A binder for this site on structural protein P5 from Photobacterium faces a mixed surface, where methionines and aromatic rings lie among acidic and basic side chains. Covering nonpolar groups is generally favorable, but stripping water from a charge is costly unless a partner takes the water's place. The problem is to satisfy both kinds of chemistry with one small helical protein, here an 82-residue minibinder. All structures and binding effects below are computed predictions, not experimental measurements.

Target sequence: MNKNDAPRGIRNNNPLNIEFSTRNNWRGQVGSDGRFCIFQDDKFGFRAAARVLRSYQKRGINTIQSIVHTFAPSHENDSDHYANMVAKWSGYDKNKMLDVRNDDVAAKVIKAMARMEVGHKYTIGEVMEGVKLA

Starting binder sequence: SAEELARRMRELAKIFNPKNSADKTRLFELMPAMKGAMSRKELRRVLEEAIKKNPGLARSVLFNFDKFLDEKEYEDLKRRLR

Predicted structure:
């Protein structure tokens, strides 16, 4: 597949579409596209996502439902539909309390979220390459 | 396949109601699958056709899947809203 034809998040090596902020300097961040970070390699995008989810957990945000509503808030309750897809694809109940300090748990959730964000089914191994660095 | 996903999107566009949870679920299943299976050009063509058929679908696509679109693609679709 031509890189030009790839989704924005894939072109940016940022499979979770982590938004650029001058307050953050992520490992492997090489720039931005004006809205989203650009990473040197997609494993650094996955690493950043794992750090985000772990930060959420410190705040008590540790179910798929609450993670998705914080990560991708929306009008018209559309975050519920995002969360339903992540639950389906990760295999976790939407309201199950998760421990994302566990690399396997984080990777399963992040893999499902990346599928929603960019439409690509990363392997668990690809996602884990980034998660284990977090 | 891209052809099957395009057909399912056309069928959804015929009846899509943004206040209907089942219709929203179908959209959230189709959009990532289409993005993964189609080129940018094909995806844009399928979305434009669907939005022309059902303008109510446009708002759901633009609010929930704007990240699938480059700025030019987003603005082109936004101009098709009434």
């Amino acid at each position: 597949m031509n890189k030009n034809d790839a989704p924005r998040g894939i072109r940016n090596n940022n499979p979770l579409n982590i938004e650029f902020s001058t307050r953050n300097n992520w490992r492997g961040q090489v720039g931005s596209d004006g809205r989203f970070c650009i990473f040197q390699d997609d494993k650094f995008g996955f690493r950043a996502a794992a750090r985000v989810l772990r930060s959420y957990q410190k705040r008590g945000i540790n179910t798929i439902q609450s993670i998705v509503h914080t990560f991708a808030p929306s009008h018209e309750n559309d975050s519920d539909h995002y969360a339903n897809m992540v639950a389906k694809w990760s295999g976790y109940d939407k309201n199950k309390m998760l421990d994302v300090r566990n690399d396997d748990v984080a990777a399963k959730v992040i893999k499902a979220m990346a599928r929603m964000e960019v439409g690509h089914k990363y392997t668990i191994g690809e996602v884990m390459e980034g998660v284990k660095l977090a | 396949s891209a052809e099957e996903l395009a057909r399912r999107m056309r069928e959804l566009a015929k009846i899509f109601n943004p206040k209907n949870s089942a219709d929203k679920t179908r959209l959230f299943e189709l959009m990532p699958a289409m993005k993964g299976a189609m080129s940018r050009k094909e995806l844009r063509r399928v979305l434009e056709e669907a939005i022309k058929k059902n303008p109510g679908l446009a708002r759901s696509v633009l609010f929930n899947f704007d990240k699938f679109l480059d700025e030019k693609e987003y603005e082109d679709l936004k101009r098709r809203l009434r």

The binder meets the target mainly through its helices 2 and 4. Each mutant is made from, and compared with, the template, meaning the best design so far. Edits are always to the binder and come in pairs, so an outcome belongs to the pair.

## Mutant 1

With Ser60Thr and Glu71Pro, predicted affinity rises sharply. Neither old residue has a lasting target contact. Thr60, in helix 4, keeps a hydroxyl and adds a methyl, and it both hydrogen-bonds to and rests against target Asp78. Pro71, in helix 5, only grazes target Arg8. Both edits enter the template.

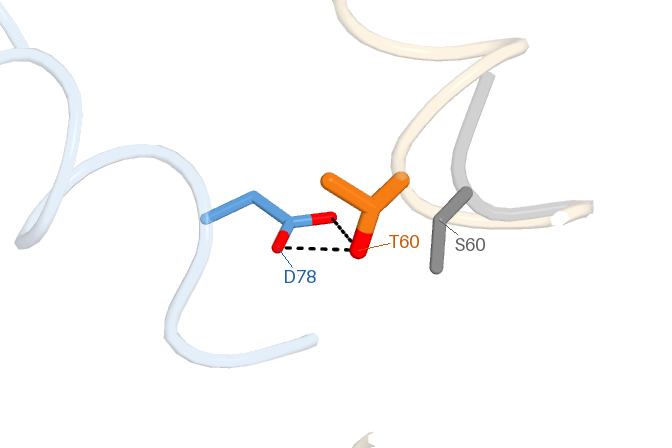
Ser60Thr beside target Asp78, with the old side chain gray, the new one orange and the target blue. Here and below, any dashes link polar atoms that lie close in one sampled model; only those that persist from model to model count as bonds in the text.

## Mutant 2

Lys24Ile and Arg40Phe make predicted affinity fall steeply. In the template, Lys24 of helix 2 forms salt bridges with target Glu76 and Asp78, while Arg40 of helix 3 hydrogen-bonds to the target backbone at Asn4 and Ala6. Hydrocarbon side chains can do neither, a plausible explanation, although the mutant cannot be placed reliably. The template stays.

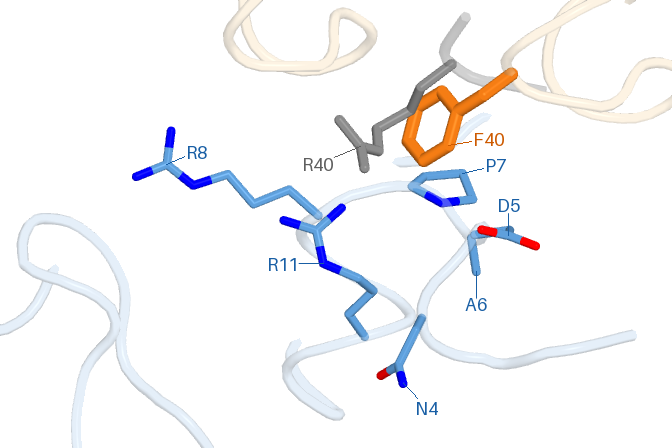
Arg40Phe with target residues Asn4 through Arg8 and Arg11.

## Mutant 3

Thr25Asp with Arg59Ser gives higher predicted affinity. In helix 2, Thr25 only brushes target His81, whereas Asp25 hydrogen-bonds to target His81 and Asn84, as suits a carboxylate facing possible donors. In helix 4, Ser59 gives up the arginine's faint contacts with target Glu76 and Asp78. Both edits are carried forward.

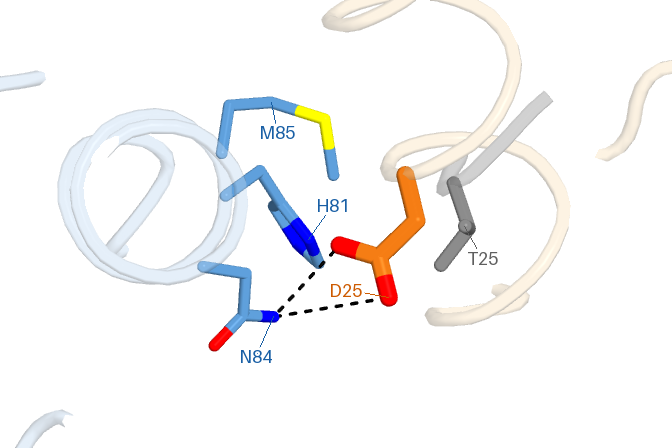
Thr25Asp with target His81, Asn84 and Met85.

## Mutant 4

After Asn64Gln and Arg80Ser, predicted affinity is about the same. Asn64 in helix 4 hydrogen-bonds to target Asp78, while the longer glutamine merely skims target Met116. Binder position 80 has no stable contact either way. The lost bond may be dispensable, or offset by contacts gained in helix 2. Neither edit is kept.

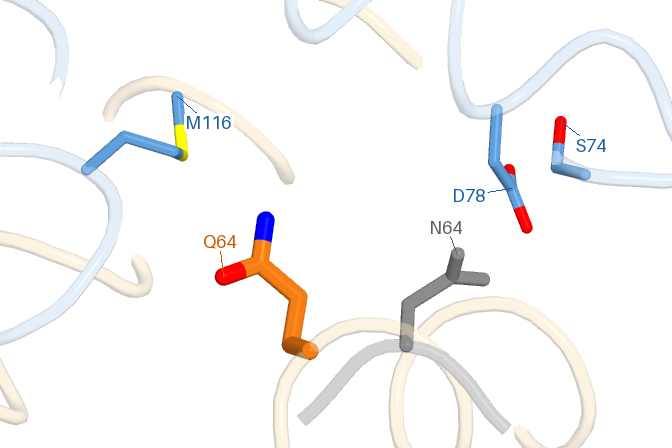
Asn64Gln with target Ser74, Asp78 and Met116.

## Mutant 5

For Pro32Glu with Phe65Asn, predicted affinity is much lower. Pro32 in helix 2 lies against target Met116, which Phe65 in helix 4 also touches lightly. Polar replacements may be costly beside this nonpolar side chain, but no dependable bound structure emerges to show it. The template is unchanged.

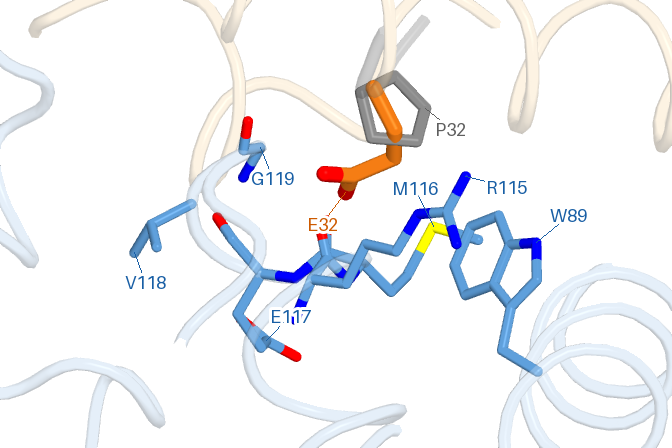
Pro32Glu, laid onto the template's pose, near target Trp89 and Met116.

## Mutant 6

Ser21Glu and Phe65Val come next, and predicted affinity rises. Ser21 in helix 2 scarcely reaches target His81, but the longer glutamate lies against it and hydrogen-bonds to both it and target Asn77. Val65 loses the phenylalanine's marginal contact, so a ring seems unnecessary there. Either edit could be responsible, and both join the template.

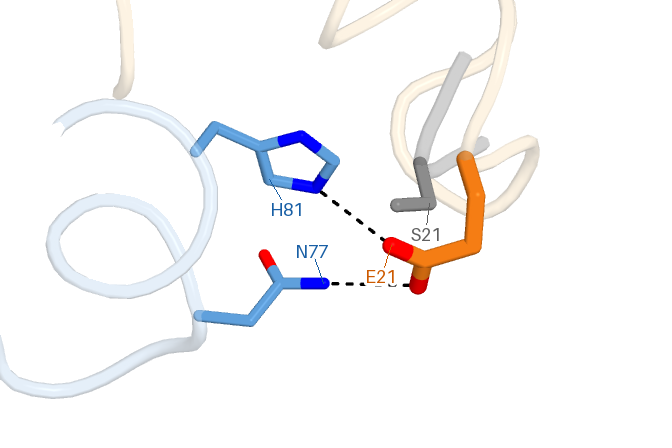
Ser21Glu with target Asn77 and His81.

## Mutant 7

With Lys67Arg and Phe68Asp, both in helix 4, predicted affinity falls. Arg67 preserves the lysine's salt bridge to target Glu117 but approaches the like charge of target Arg35. Phe68 covers target Pro7 and Val118, nonpolar contacts that the small, charged aspartate largely gives up. Both effects may contribute, and the pair is dropped.

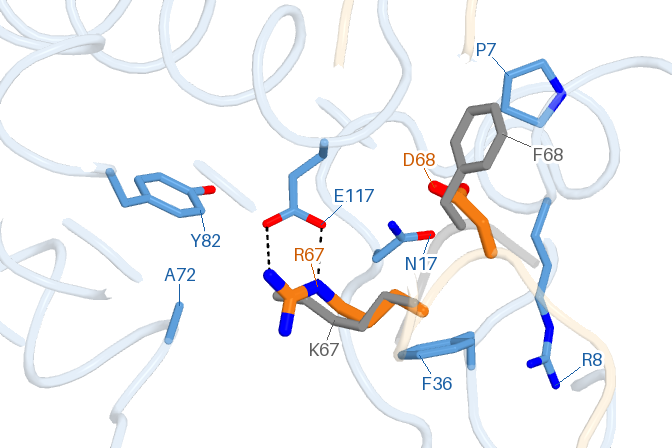
Lys67Arg and Phe68Asp with target Pro7, Arg8, Phe36 and Glu117.

## Mutant 8

Lys35Tyr plus Lys67Leu leaves predicted affinity far lower. Lys35 in helix 2 hydrogen-bonds to the backbone of target Met116 and leans on target Val118, whereas tyrosine makes only glancing contacts. Leu67 still meets target Phe36 but cannot pair with target Glu117. Losing both amino groups probably explains the drop. The template stands.

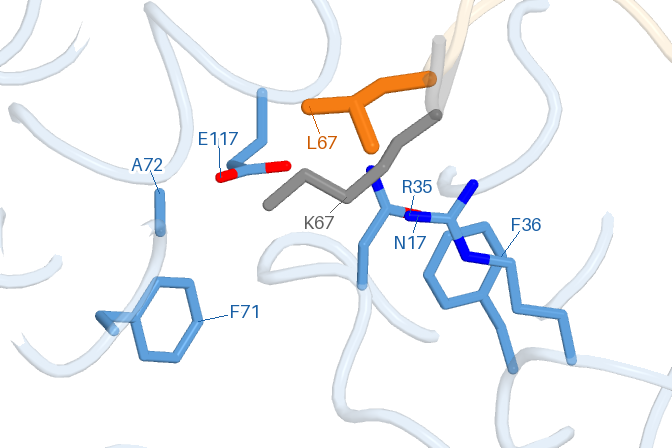
Lys67Leu with target Asn17, Phe36 and Glu117.

## Mutant 9

Under Phe63Tyr and Lys67His, predicted affinity falls sharply. Phe63 in helix 4 nestles among target Ala72, Ser74, Asp78 and Tyr82, where an added hydroxyl may not fit. Histidine, shorter than lysine and mostly neutral, is an unlikely salt-bridge partner for target Glu117. The mutant's placement is too uncertain to check either idea, and it is discarded.

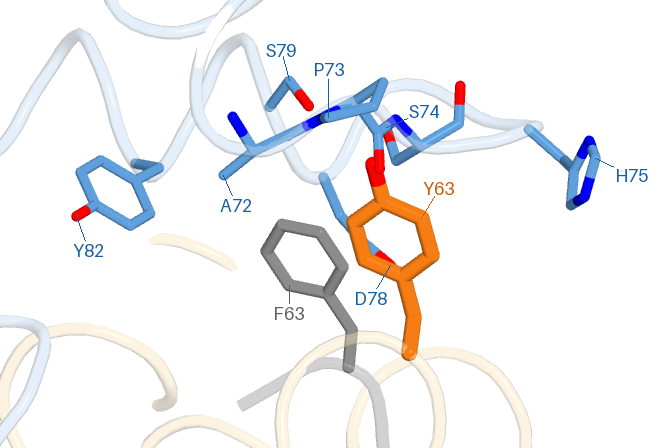
Phe63Tyr, superimposed on the template's pose, among target Ala72, Ser74, Asp78 and Tyr82.

## Mutant 10

Pro32Tyr and Lys67Asn yield much lower predicted affinity. Binder Pro32 now fits against target Trp89 and Met116, and tyrosine may be too bulky there. Asn67 lacks the reach and charge that lysine offers target Glu117. Without a trustworthy model of this complex, these inferences rest on the template, which is retained.

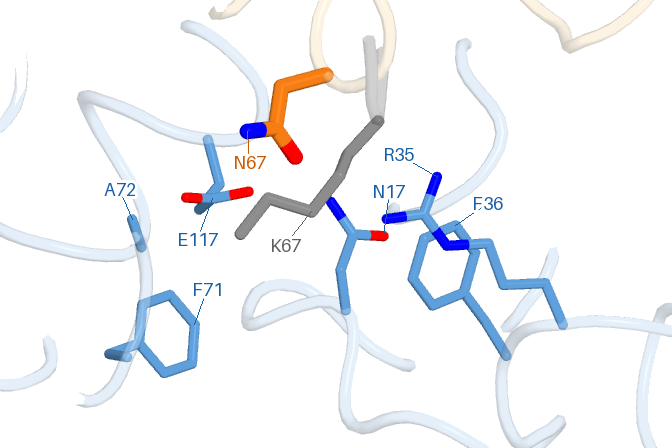
Lys67Asn, laid onto the template's pose, near target Asn17, Phe36 and Glu117.

## Mutant 11

When helix 2 receives Phe28Arg and Glu29Asp, predicted affinity falls a long way. Phe28 spans target Asp78, His81, Tyr82, Met85 and Met116. Arginine gains a salt bridge to Asp78 but abandons the tyrosine and both methionines. Asp29 hydrogen-bonds to target His81, losing the glutamate's contact with target Met85 and bridge to target Lys88. The new polar bonds apparently cannot repay these losses, and neither edit is kept.

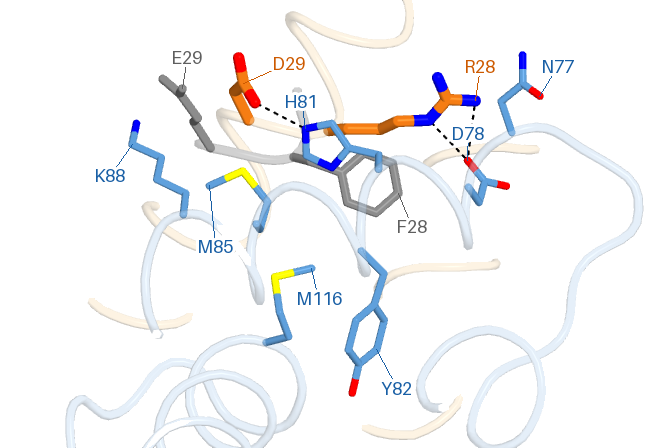
Phe28Arg and Glu29Asp with target Asp78, His81, Tyr82, Met85, Lys88 and Met116.

## Mutant 12

Ile15Thr and Pro71Glu leave predicted affinity essentially level. Position 15, in helix 1, makes no lasting target contact. Glu71 trades the proline's packing against target Arg8 for a salt bridge. Since this restores the starting residue without evident cost, Thr60 is the likelier source of the gain in mutant 1. The template keeps Ile15 and Pro71.

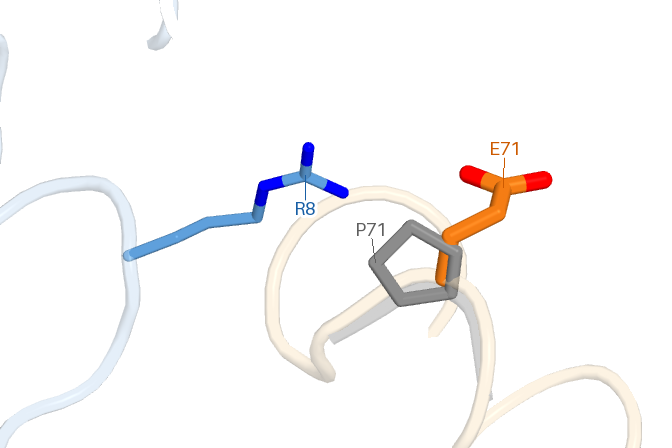
Pro71Glu beside target Arg8.

## Mutant 13

With Glu21Ser and Lys67Arg, predicted affinity hardly moves. Arg67 maintains the contacts with target Asn17, Phe36 and Glu117, which casts suspicion on Phe68Asp in mutant 7. Ser21 forfeits the hydrogen bonds to target Asn77 and His81, so either they matter less than they appear to or arginine compensates. The template stays.

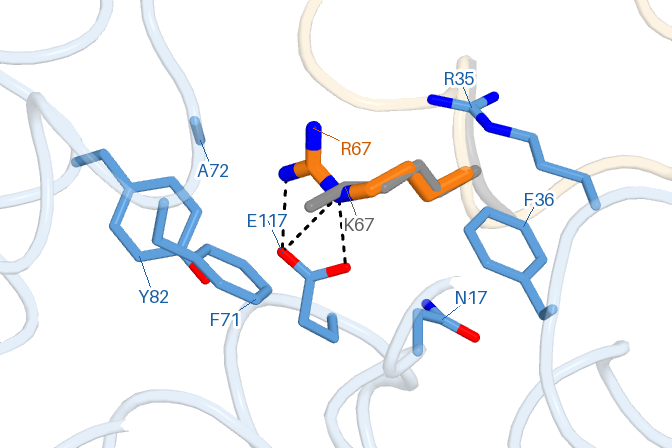
Lys67Arg with target Asn17, Arg35, Phe36 and Glu117.

## Mutant 14

Phe28Met and Phe68Tyr give about the same predicted affinity as the template. Flexible, nonpolar Met28 reaches the same target residues as the ring it replaces, and Tyr68 still covers target Pro7 and Val118. Nonpolar coverage seems to count for more than exact identity at these positions. Neither edit is adopted.

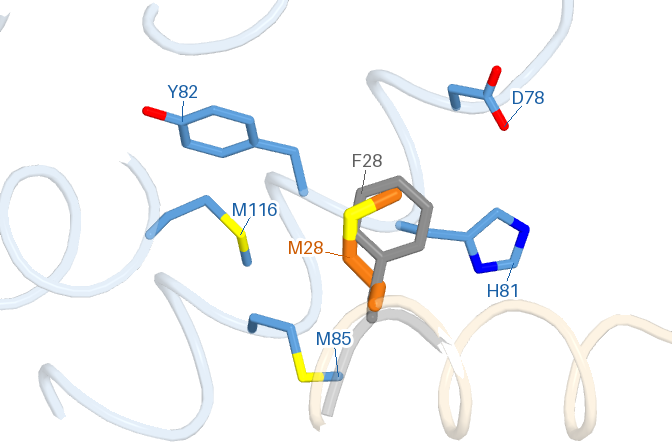
Phe28Met with target Asp78, His81, Tyr82, Met85 and Met116.

## Mutant 15

After Asn64Phe and Pro71Arg, predicted affinity is lower. Phe64 makes fuller contact with target Met116 than asparagine does, but Arg71 loses touch with target Arg8, perhaps through charge repulsion. Binder Phe68 also parts from target Val118, showing how a local gain can come with losses nearby. The pair is set aside.

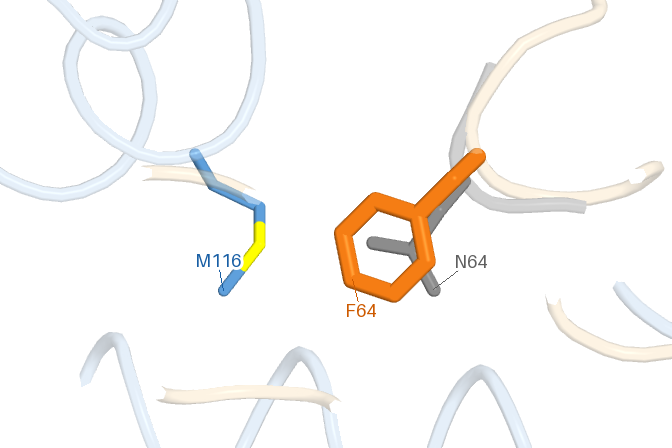
Asn64Phe beside target Met116.

## Mutant 16

Glu29Asp and Lys35Gln make predicted affinity fall. This time the shorter Asp29 retains both the contact with target Met85 and the bridge to target Lys88. Gln35 loses the lysine's hold on the target's Met116 backbone and Val118, making it the more likely cause, although binder Thr60 also releases target Asp78. The template is unchanged.

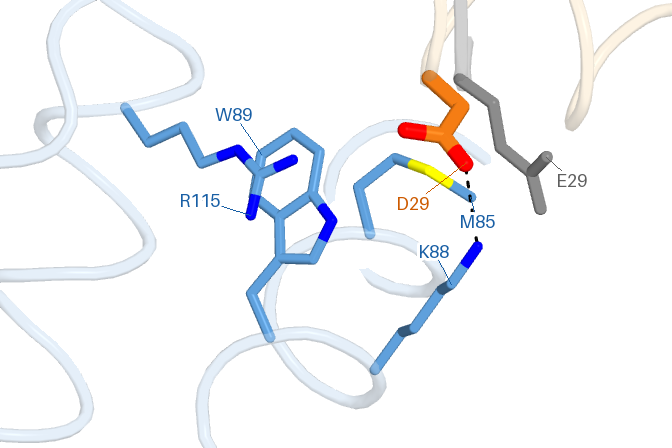
Glu29Asp with target Met85, Lys88, Trp89 and Arg115.

## Mutant 17

For Asn64Leu with Phe68Asp, predicted affinity is lower. Leu64, like the template's asparagine, only grazes target Met116. Asp68 again fails to cover target Pro7 and Val118. A similar decline with a different partner edit strengthens the inference that aspartate suits this patch poorly. Both edits are dropped.

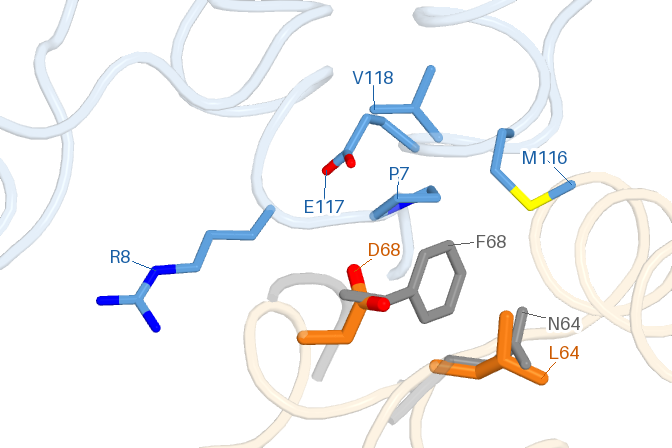
Phe68Asp and Asn64Leu with target Pro7, Arg8, Met116, Glu117 and Val118.

## Mutant 18

Pro32Lys and Arg40Phe send predicted affinity far lower. Lysine brings a long, charged side chain to where proline meets target Trp89 and Met116. Phenylalanine cannot reproduce the arginine's hydrogen bonds to the target backbone from Asn4 to Ala6. Either might disrupt the interface, but no clear binding geometry is predicted. The template stands.

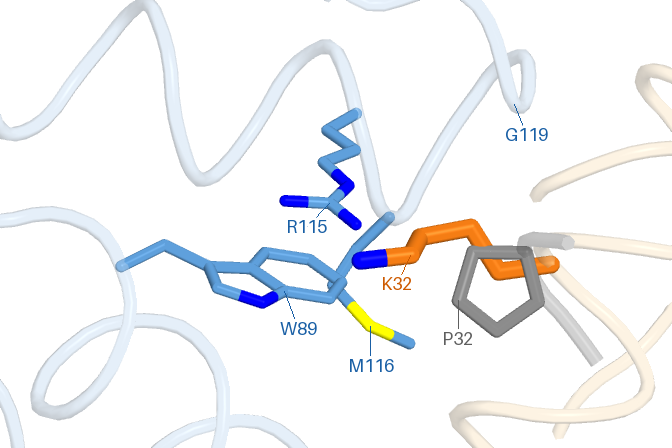
Pro32Lys, superimposed on the template's pose, near target Trp89, Arg115, Met116 and Gly119.

## Mutant 19

With Pro32Ile and Phe63Leu, predicted affinity falls steeply. Ile32 still rests on target Trp89 and Met116, but Leu63 exchanges the ring's broad contact for light touches on target His75 and Asp78. Binder Glu21 also loses its hydrogen bonds. Both replacements are nonpolar, so shape appears to matter as well as polarity. Neither is kept.

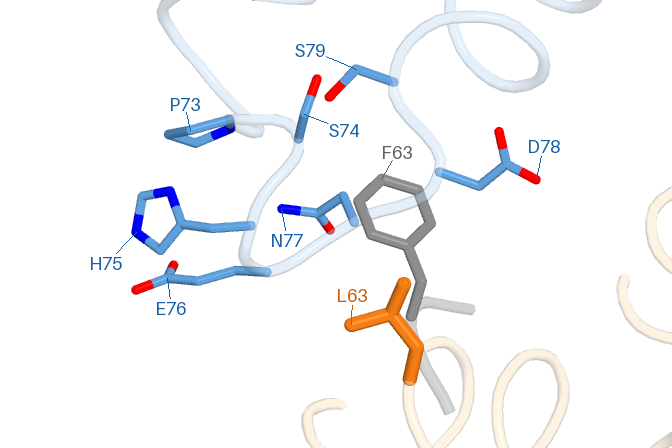
Phe63Leu with target residues Pro73 through Ser79.

## The best design and what the target wants

The best design overall is mutant 6, whose predicted affinity is far higher than that of the start and whose interface is modelled with confidence. It carries Ser21Glu, Thr25Asp, Arg59Ser, Ser60Thr, Phe65Val and Glu71Pro.

Final binder sequence: SAEELARRMRELAKIFNPKNEADKDRLFELMPAMKGAMSRKELRRVLEEAIKKNPGLASTVLFNVDKFLDPKEYEDLKRRLR

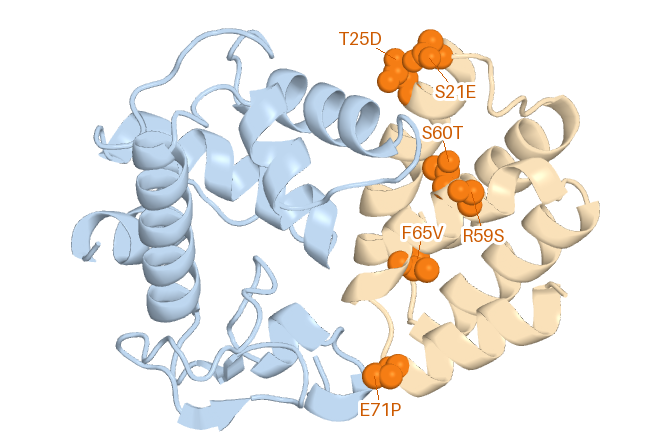
The whole final complex, with the target pale blue, the binder pale orange and side chains that differ from the start as orange spheres.

The predictions favor a well-fitted nonpolar center on binder helices 2 and 4. That means phenylalanine or methionine at position 28, over target Tyr82, Met85 and Met116, and compact proline at 32, against target Trp89 and Met116. It also means phenylalanine at 63, beside target Ala72 and Tyr82, and phenylalanine or tyrosine at 68, over target Pro7 and Val118.

Around this center, they favor matched polar partners. Binder Lys24 pairs with target Glu76 and Asp78, an acid at 29 with target Lys88, and lysine or arginine at 67 with target Glu117. Binder Lys35 and Arg40 donate hydrogen bonds to the target backbone. Binder Thr60 bonds to target Asp78, and binder Asp25 to target His81 and Asn84, while the benefit of binder Glu21 is less certain. Binder Asp66 and Asp70 bridge to target Arg35 and Arg11, though their importance is untested.

Paired edits leave individual blame uncertain, but the predictions argue against charged residues at binder positions 28 and 32, aspartate at 68, larger side chains at 32, and tyrosine or leucine at 63. They also argue against giving up the long, positive side chains at 24, 35, 40 and 67, whose hydrogen bonds and salt bridges a nonpolar replacement cannot supply.